The target is proteasome subunit alpha type, from Rhabditida.

Target sequence: MERYDRAITIFSPDGHLFQVEYAQEAVKKGSTAVGVRGKNCVVIGVEKKSIPTLQDDRTIRKIHSIDEHVMLAFAGLSADARVLVDRARIECQSYKLTLEDPVTVGYIARYIANTKQRFTQSPGRRPFGISMLIGGFDFDGTPRLFKTEPSGAYYEYSANSTGRGEKPVREYLEEHYNDETTADEASVLKLVVKALSQVVQSGAQNIEIAGHTVDYRILPTEEVEELIKIVDAERIEAEGEEAAKKAAGSK

Starting minibinder sequence: MQRFLVYDPDTGKSIIVELNVELDEIDGGNYIVYDEDDDYLLIVEEDPNGNLVYYVVIDEEEYPAFPVP

In silico complex, binder last:
Amino acid sequence: MERYDRAITIFSPDGHLFQVEYAQEAVKKGSTAVGVRGKNCVVIGVEKKSIPTLQDDRTIRKIHSIDEHVMLAFAGLSADARVLVDRARIECQSYKLTLEDPVTVGYIARYIANTKQRFTQSPGRRPFGISMLIGGFDFDGTPRLFKTEPSGAYYEYSANSTGRGEKPVREYLEEHYNDETTADEASVLKLVVKALSQVVQSGAQNIEIAGHTVDYRILPTEEVEELIKIVDAERIEAEGEEAAKKAAGSK
Amino acid sequence: MQRFLVYDPDTGKSIIVELNVELDEIDGGNYIVYDEDDDYLLIVEEDPNGNLVYYVVIDEEEYPAFPVP
Repeated sequence: MERYDRAITIFSPDGHLFQVEYAQEAVKKGSTAVGVRGKNCVVIGVEKKSIPTLQDDRTIRKIHSIDEHVMLAFAGLSADARVLVDRARIECQSYKLTLEDPVTVGYIARYIANTKQRFTQSPGRRPFGISMLIGGFDFDGTPRLFKTEPSGAYYEYSANSTGRGEKPVREYLEEHYNDETTADEASVLKLVVKALSQVVQSGAQNIEIAGHTVDYRILPTEEVEELIKIVDAERIEAEGEEAAKKAAGSK
Repeated sequence: MQRFLVYDPDTGKSIIVELNVELDEIDGGNYIVYDEDDDYLLIVEEDPNGNLVYYVVIDEEEYPAFPVP
């Protein structure tokens, strides 16, 4: 519509609706992110862009902390994400100073979503071209995971994904998320790596992972490498068992 | 076709890109241009003086883009 109608209908209510759809296209082109909430942890993993620039890829952060207990990853326009991360950090500090408690994960997820909605519905503004996974712990020790969309919609999930690999990753999570695979942080870390491997080439240089049980931390490269080795070994063993099963079966 | 000089302020590098867009048909700022056929995103914003500023999106990053002949 925008293409053929720009000379005739430059700025209409229908054009605003297409703006949210165009913002979603930015999300669909973004690096894949996944979030999983386990029994006592939240893990976020992201596809890491290997930038063949002068910058060291060790300095490129794909997962952000918006308070000590809340982390996020996004897919879409990085400049838009920086604006929302900054606003969210300010709101978390303002809330803490006023109410003397940290925000709940749901509160700050709603704050971000409401900000997105205002930019979608305000004349002279464009939607943020980002989708965010927001994970952390409420003060009562409950792990939480939310996803916000460019439209301002937000919902809580046990696991979800965003970005260019959203669909294959989400389908993997739907099949493999259960009490056993989410029983502890080690299991959830494996689930995240396995889910990302549906769309991201294996290798610690290609993913970044952050976990939260007591303290938020981004896993060092060495831990990511070890985790990938464990996941690869499990995949190879499973493939060998399946091949042996087929060779021994009625076929 | 509209040519843009795309500039990365962090590295100082620039490239020329060519997009199927008609700048004469752009009136006002603060919207996203998506071209399904050529699969590009162009961000159009308005500076405080009312001038249009453009950004071309490459690998999730918005880069300043300047129309050139």

All structures and binding effects described here are computed, not measured.

Trial 1. Is the interaction with the target likely to be reinforced by changing binder Asn20 to Tyr and Asp59 to Pro?

Prediction: No, likely severely undermined. In the starting design, our first reference, Asn20 makes no stable target contact, while loop residue Asp59 rests against target Lys49. The variant cannot be placed reliably on the target. Proline removes a charge and constrains the loop, but either substitution could be responsible.

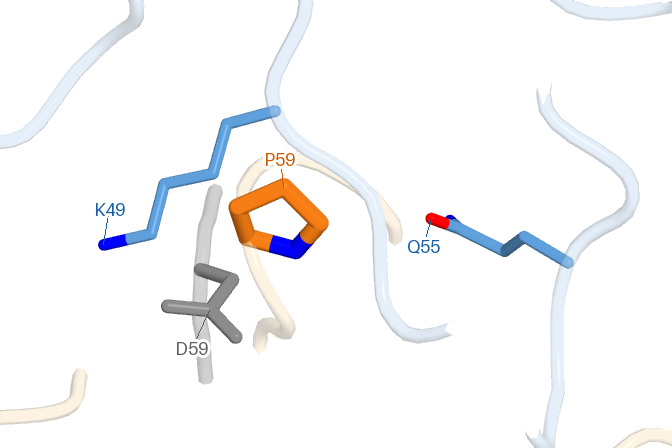
Asp59 to Pro near target Lys49 and Gln55, with the old side chain gray, the new one orange and target residues blue. Here and below, any dashes link polar atoms that lie close in one sampled model; only those that persist from model to model count as bonds in the text.

Trial 2. My budget covers only improved binders. Does Tyr34 to Pro with Glu60 to Asp qualify?

Prediction: It doesn't; expected binding drops sharply. Binder Tyr34 normally lies against target Tyr22 and Glu25, and binder Glu60, in a loop, hydrogen-bonds to target Ser31 and Ser78. No dependable complex emerges. Proline may disrupt strand 3, and the shorter aspartate may not reach Ser31.

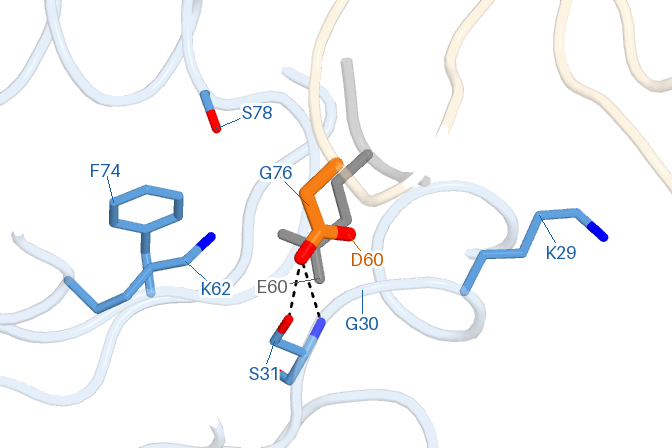
Glu60 to Asp, with target Gly30, Ser31, Lys62 and Ser78.

Trial 3. How does predicted affinity change with Ile32 to Asp and Glu60 to Ser?

Prediction: It falls steeply. Binder Ile32, on strand 3, nestles against target Tyr22 and Ala23, and its backbone hydrogen-bonds to target Gln19. The variant's binding mode is uncertain. Aspartate plausibly puts charge in a nonpolar contact, while serine gives up Glu60's reach.

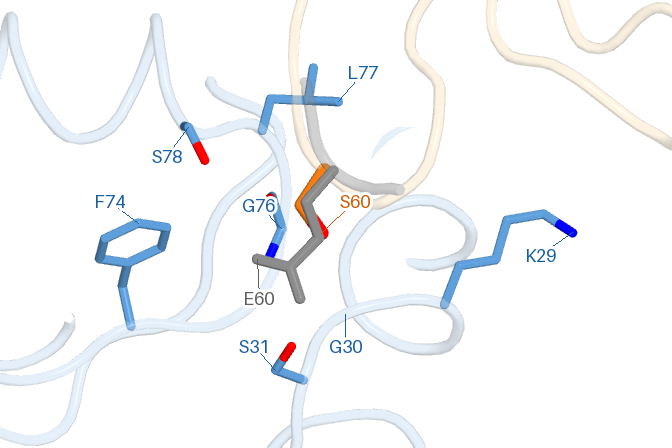
Glu60 to Ser, overlaid on the reference pose beside target Gly30, Ser31 and Ser78.

Trial 4. Is Leu41 to Trp with Glu60 to Lys worth synthesizing for tighter binding?

Prediction: No, it is expected to bind far worse. Binder Leu41, on strand 4, touches target Ala26 and Lys29, but the variant's contacts cannot be assigned. Tryptophan may be too bulky, or reversing Glu60's charge may upset its hydrogen bonds.

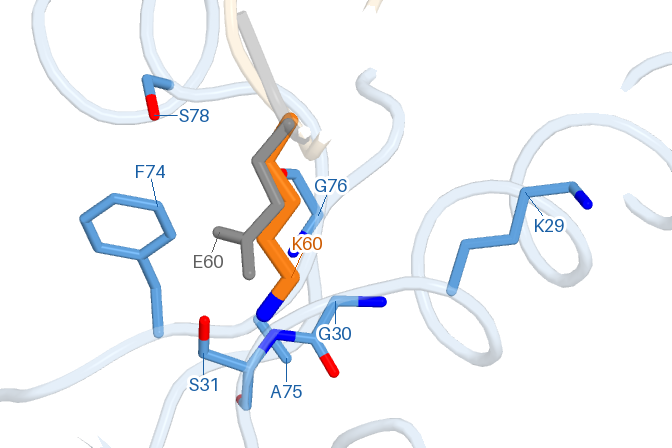
Glu60 to Lys, overlaid on the reference pose near target Lys29, Ser31 and Ser78.

Trial 5. Would Ile26 to Met with Ile32 to Val make a stronger or a weaker candidate?

Prediction: Much weaker, it seems. Binder Ile26 sits in a loop without lasting target contact, whereas valine trims the side chain that meets target Tyr22 and Ala23. No convincing bound arrangement appears. Looser packing is possible, though the methionine could also matter.

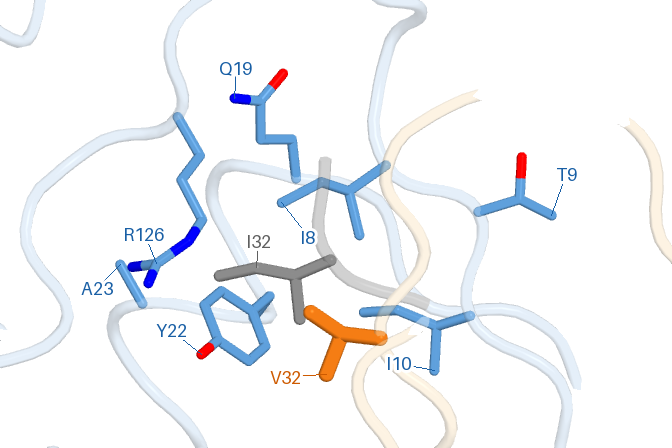
Ile32 to Val, with target Gln19, Tyr22, Ala23 and Arg126.

Trial 6. Is Asn20 to Gln likely to reinforce the interaction?

Prediction: No, it likely undermines it. This binder loop position has no consistent partner on the target, and the variant's placement is unresolved. The contacts do not explain the loss.

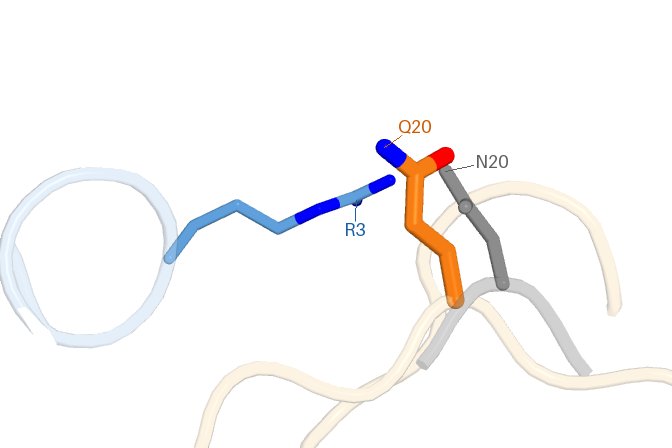
Asn20 to Gln, overlaid on the reference pose with target Arg3.

Trial 7. If I can fund only gains in binding, does Glu62 to Arg qualify?

Prediction: It doesn't; modelled binding goes down. Binder Glu62, on strand 6, leans on target Leu77 near the like-charged target Asp80. Reversing the charge might seem helpful, yet it yields no reliable complex. Perhaps arginine's long, positive side chain fits poorly here.

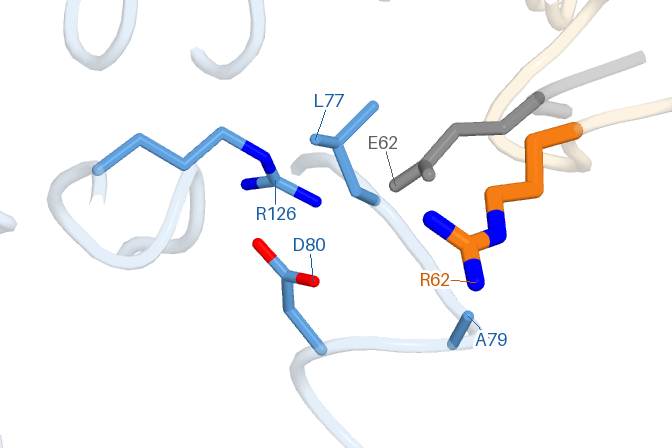
Glu62 to Arg, with target Leu77, Ala79, Asp80 and Arg126.

Trial 8. What happens to predicted affinity with Tyr34 to Leu?

Prediction: It falls. The binder loses the ring that lies against target Tyr22 and Glu25, and leucine's contacts remain uncertain. A flat aromatic surface may suit this helical patch better than a branched one.

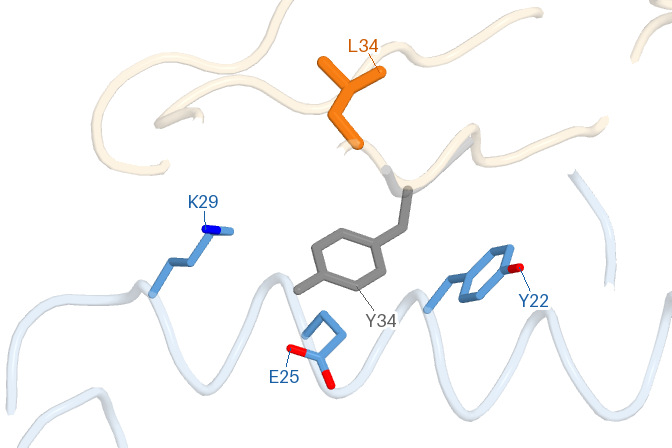
Tyr34 to Leu, overlaid on the reference pose beside target Tyr22, Glu25 and Lys29.

Trial 9. Is Glu45 to Phe worth making if I want tighter binding?

Prediction: No, it probably binds worse. Binder Glu45, on strand 4, forms a salt bridge with target Arg126, which uncharged phenylalanine cannot replace. That may explain why the variant finds no clear position on the target.

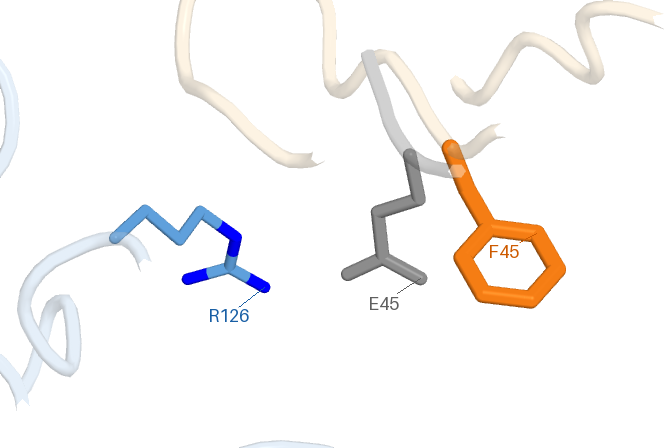
Glu45 to Phe, with target Arg126.

Trial 10. Would Tyr34 to Val give a stronger or a weaker candidate?

Prediction: Far weaker, it seems. The variant has no trustworthy bound structure. Valine offers target Tyr22 and Glu25 even less surface than leucine, consistent with binder position 34 needing a large side chain.

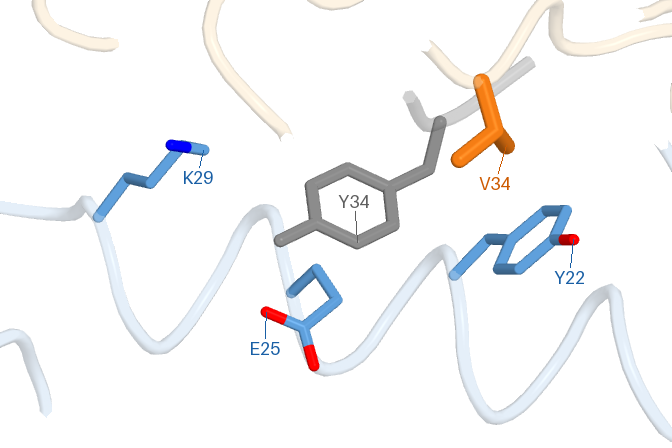
Tyr34 to Val, overlaid on the reference pose beside target Tyr22, Glu25 and Lys29.

Trial 11. Are Tyr31 to Asp and Asp35 to Glu likely to reinforce the interaction?

Prediction: No, they likely undermine it greatly. On binder strand 3, Tyr31 rests on target Gln19, while Asp35 has no persistent target contact. The new interface cannot be defined. A small charged residue may pack poorly against Gln19, but neither substitution is tested alone.

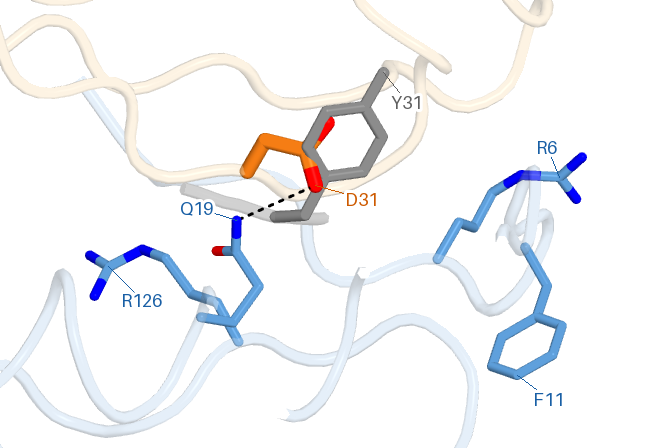
Tyr31 to Asp, with target Arg6, Phe11, Gln19 and Arg126.

Trial 12. With money only for better binders, does Tyr31 to Leu with Leu41 to Phe qualify?

Prediction: It qualifies; expected binding goes up greatly. Binder Leu31 keeps the contact with target Gln19, and Phe41 reaches target Glu25 as well as Ala26 and Lys29. Elsewhere, binder Thr11, Ile32 and Ile58 gain packing against target Gln55, Arg126 and Thr53, respectively. The phenyl ring may cover the target helix more fully while leucine fits more compactly, though the credit belongs to the pair. This variant becomes the reference.

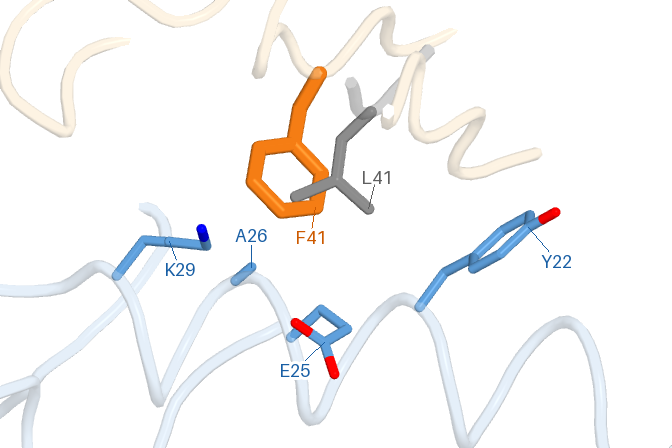
Leu41 to Phe, with target Tyr22, Glu25, Ala26 and Lys29.

Trial 13. How does predicted affinity respond to Asp27 to Gly and Leu31 to Tyr?

Prediction: It falls. Binder loop position 27 makes no regular target contact either way, and the restored Tyr31 only grazes target Gln19 and Arg126. Binder Ile32 loses target Arg126, and binder Ile58 and Asp59 lose target Thr53, although binder Asn30 and Asp59 pick up target Arg126 and Ile51, respectively. Leucine may seat the strand better, but glycine's flexibility could also contribute. The reference stays.

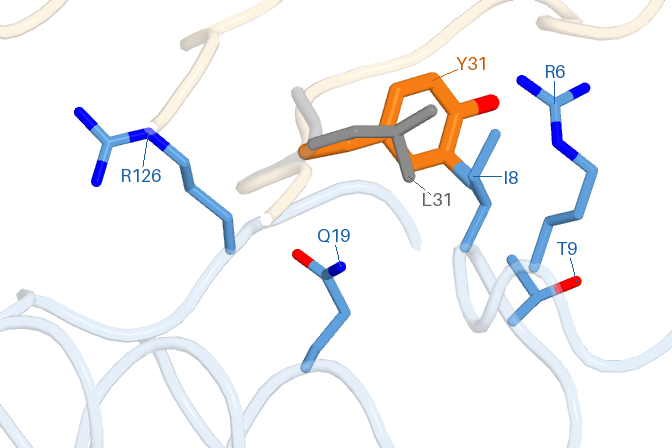
Leu31 to Tyr, with target Arg6, Gln19 and Arg126.

Trial 14. Is Glu46 to Gln with Glu60 to His worth synthesizing for tighter binding?

Prediction: No, weaker binding is expected. Binder position 46 holds no stable target contact before or after. In the current reference, binder Glu60 forms a salt bridge with target Lys62 and hydrogen-bonds to target Ser31 and the Gly76 backbone. His60 loses these, bonding instead to the backbone of target Lys29, while its main-chain bonds to target Ser78 survive. Binder Tyr34 and Ile43 gain packing on target Lys29 and Arg126, respectively, but binder Ile32 loses Arg126 and Asp59 loses its bond to target Thr53. The missing glutamate network is the likeliest cause. Neither substitution is kept.

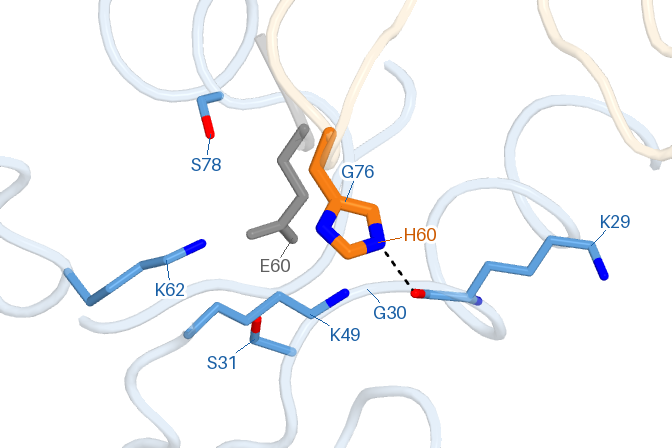
Glu60 to His, with target Lys29, Ser31, Lys62, Gly76 and Ser78.

Trial 15. Would Glu62 to Gln make a stronger or a weaker candidate?

Prediction: Stronger, it seems. In the reference, binder Glu62 touches target Leu77 and Ala79 and hydrogen-bonds to the Ala79 backbone, but sits near target Asp80. Gln62 keeps only the Ala79 packing. Binder Thr11 also loses target Gln55, and binder Glu45 loses its salt bridge to target Arg126. Relieving repulsion from Asp80 with a neutral side chain of similar size may outweigh these losses. The substitution is kept.

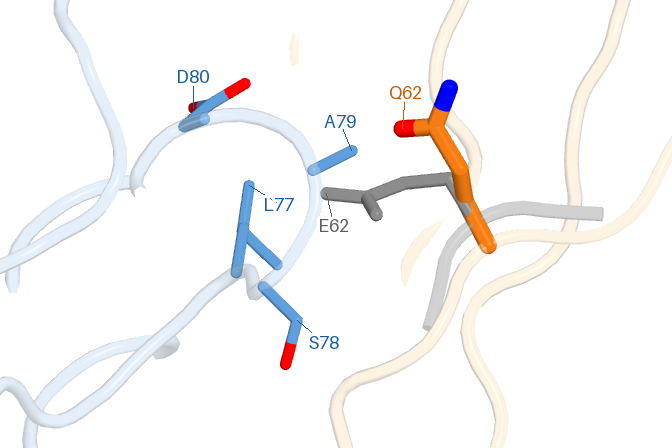
Glu62 to Gln, with target Leu77, Ser78, Ala79 and Asp80.

The best design overall carries Tyr31 to Leu, Leu41 to Phe and Glu62 to Gln. Its interface is confidently modelled, and it is predicted to bind far better than the start.

Final sequence: MQRFLVYDPDTGKSIIVELNVELDEIDGGNLIVYDEDDDYFLIVEEDPNGNLVYYVVIDEEQYPAFPVP

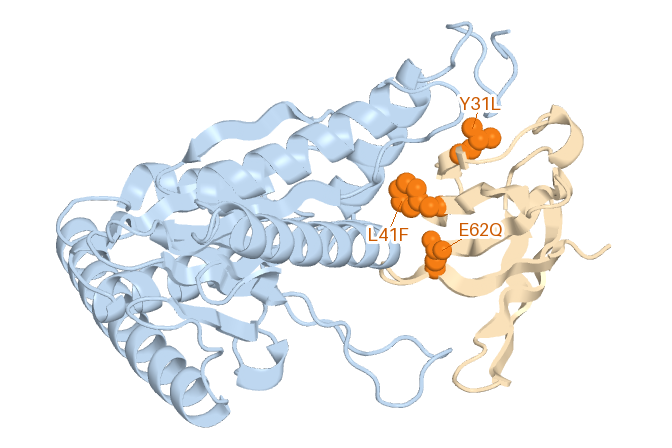
The final complex, with the target pale blue, the binder pale orange and side chains that differ from the start as orange spheres.

Along the target's helical surface from Gln19 to Lys29, the predictions favor nonpolar packing: aliphatic Leu31 and Ile32 and aromatic Tyr34 and Phe41 on the binder. They favor glutamate at binder position 60, reaching target Ser31, Lys62 and Gly76, and neutral glutamine at 62 near target Asp80. In the final model, binder Asp10, Asp39, Asp59 and Glu61 also pair with target Arg58, Lys29, Lys49 and Arg82, respectively, and binder Ile15 and Tyr63 help cover target Leu54, though no trial isolates these contacts.

The predictions argue against smaller aliphatic residues at binder position 34, phenylalanine at 45, arginine at 62 and glutamine at 20. On the less direct evidence of paired substitutions, they also discourage replacing Glu60, placing aspartate at 31 or 32, and introducing proline at 34 or 59.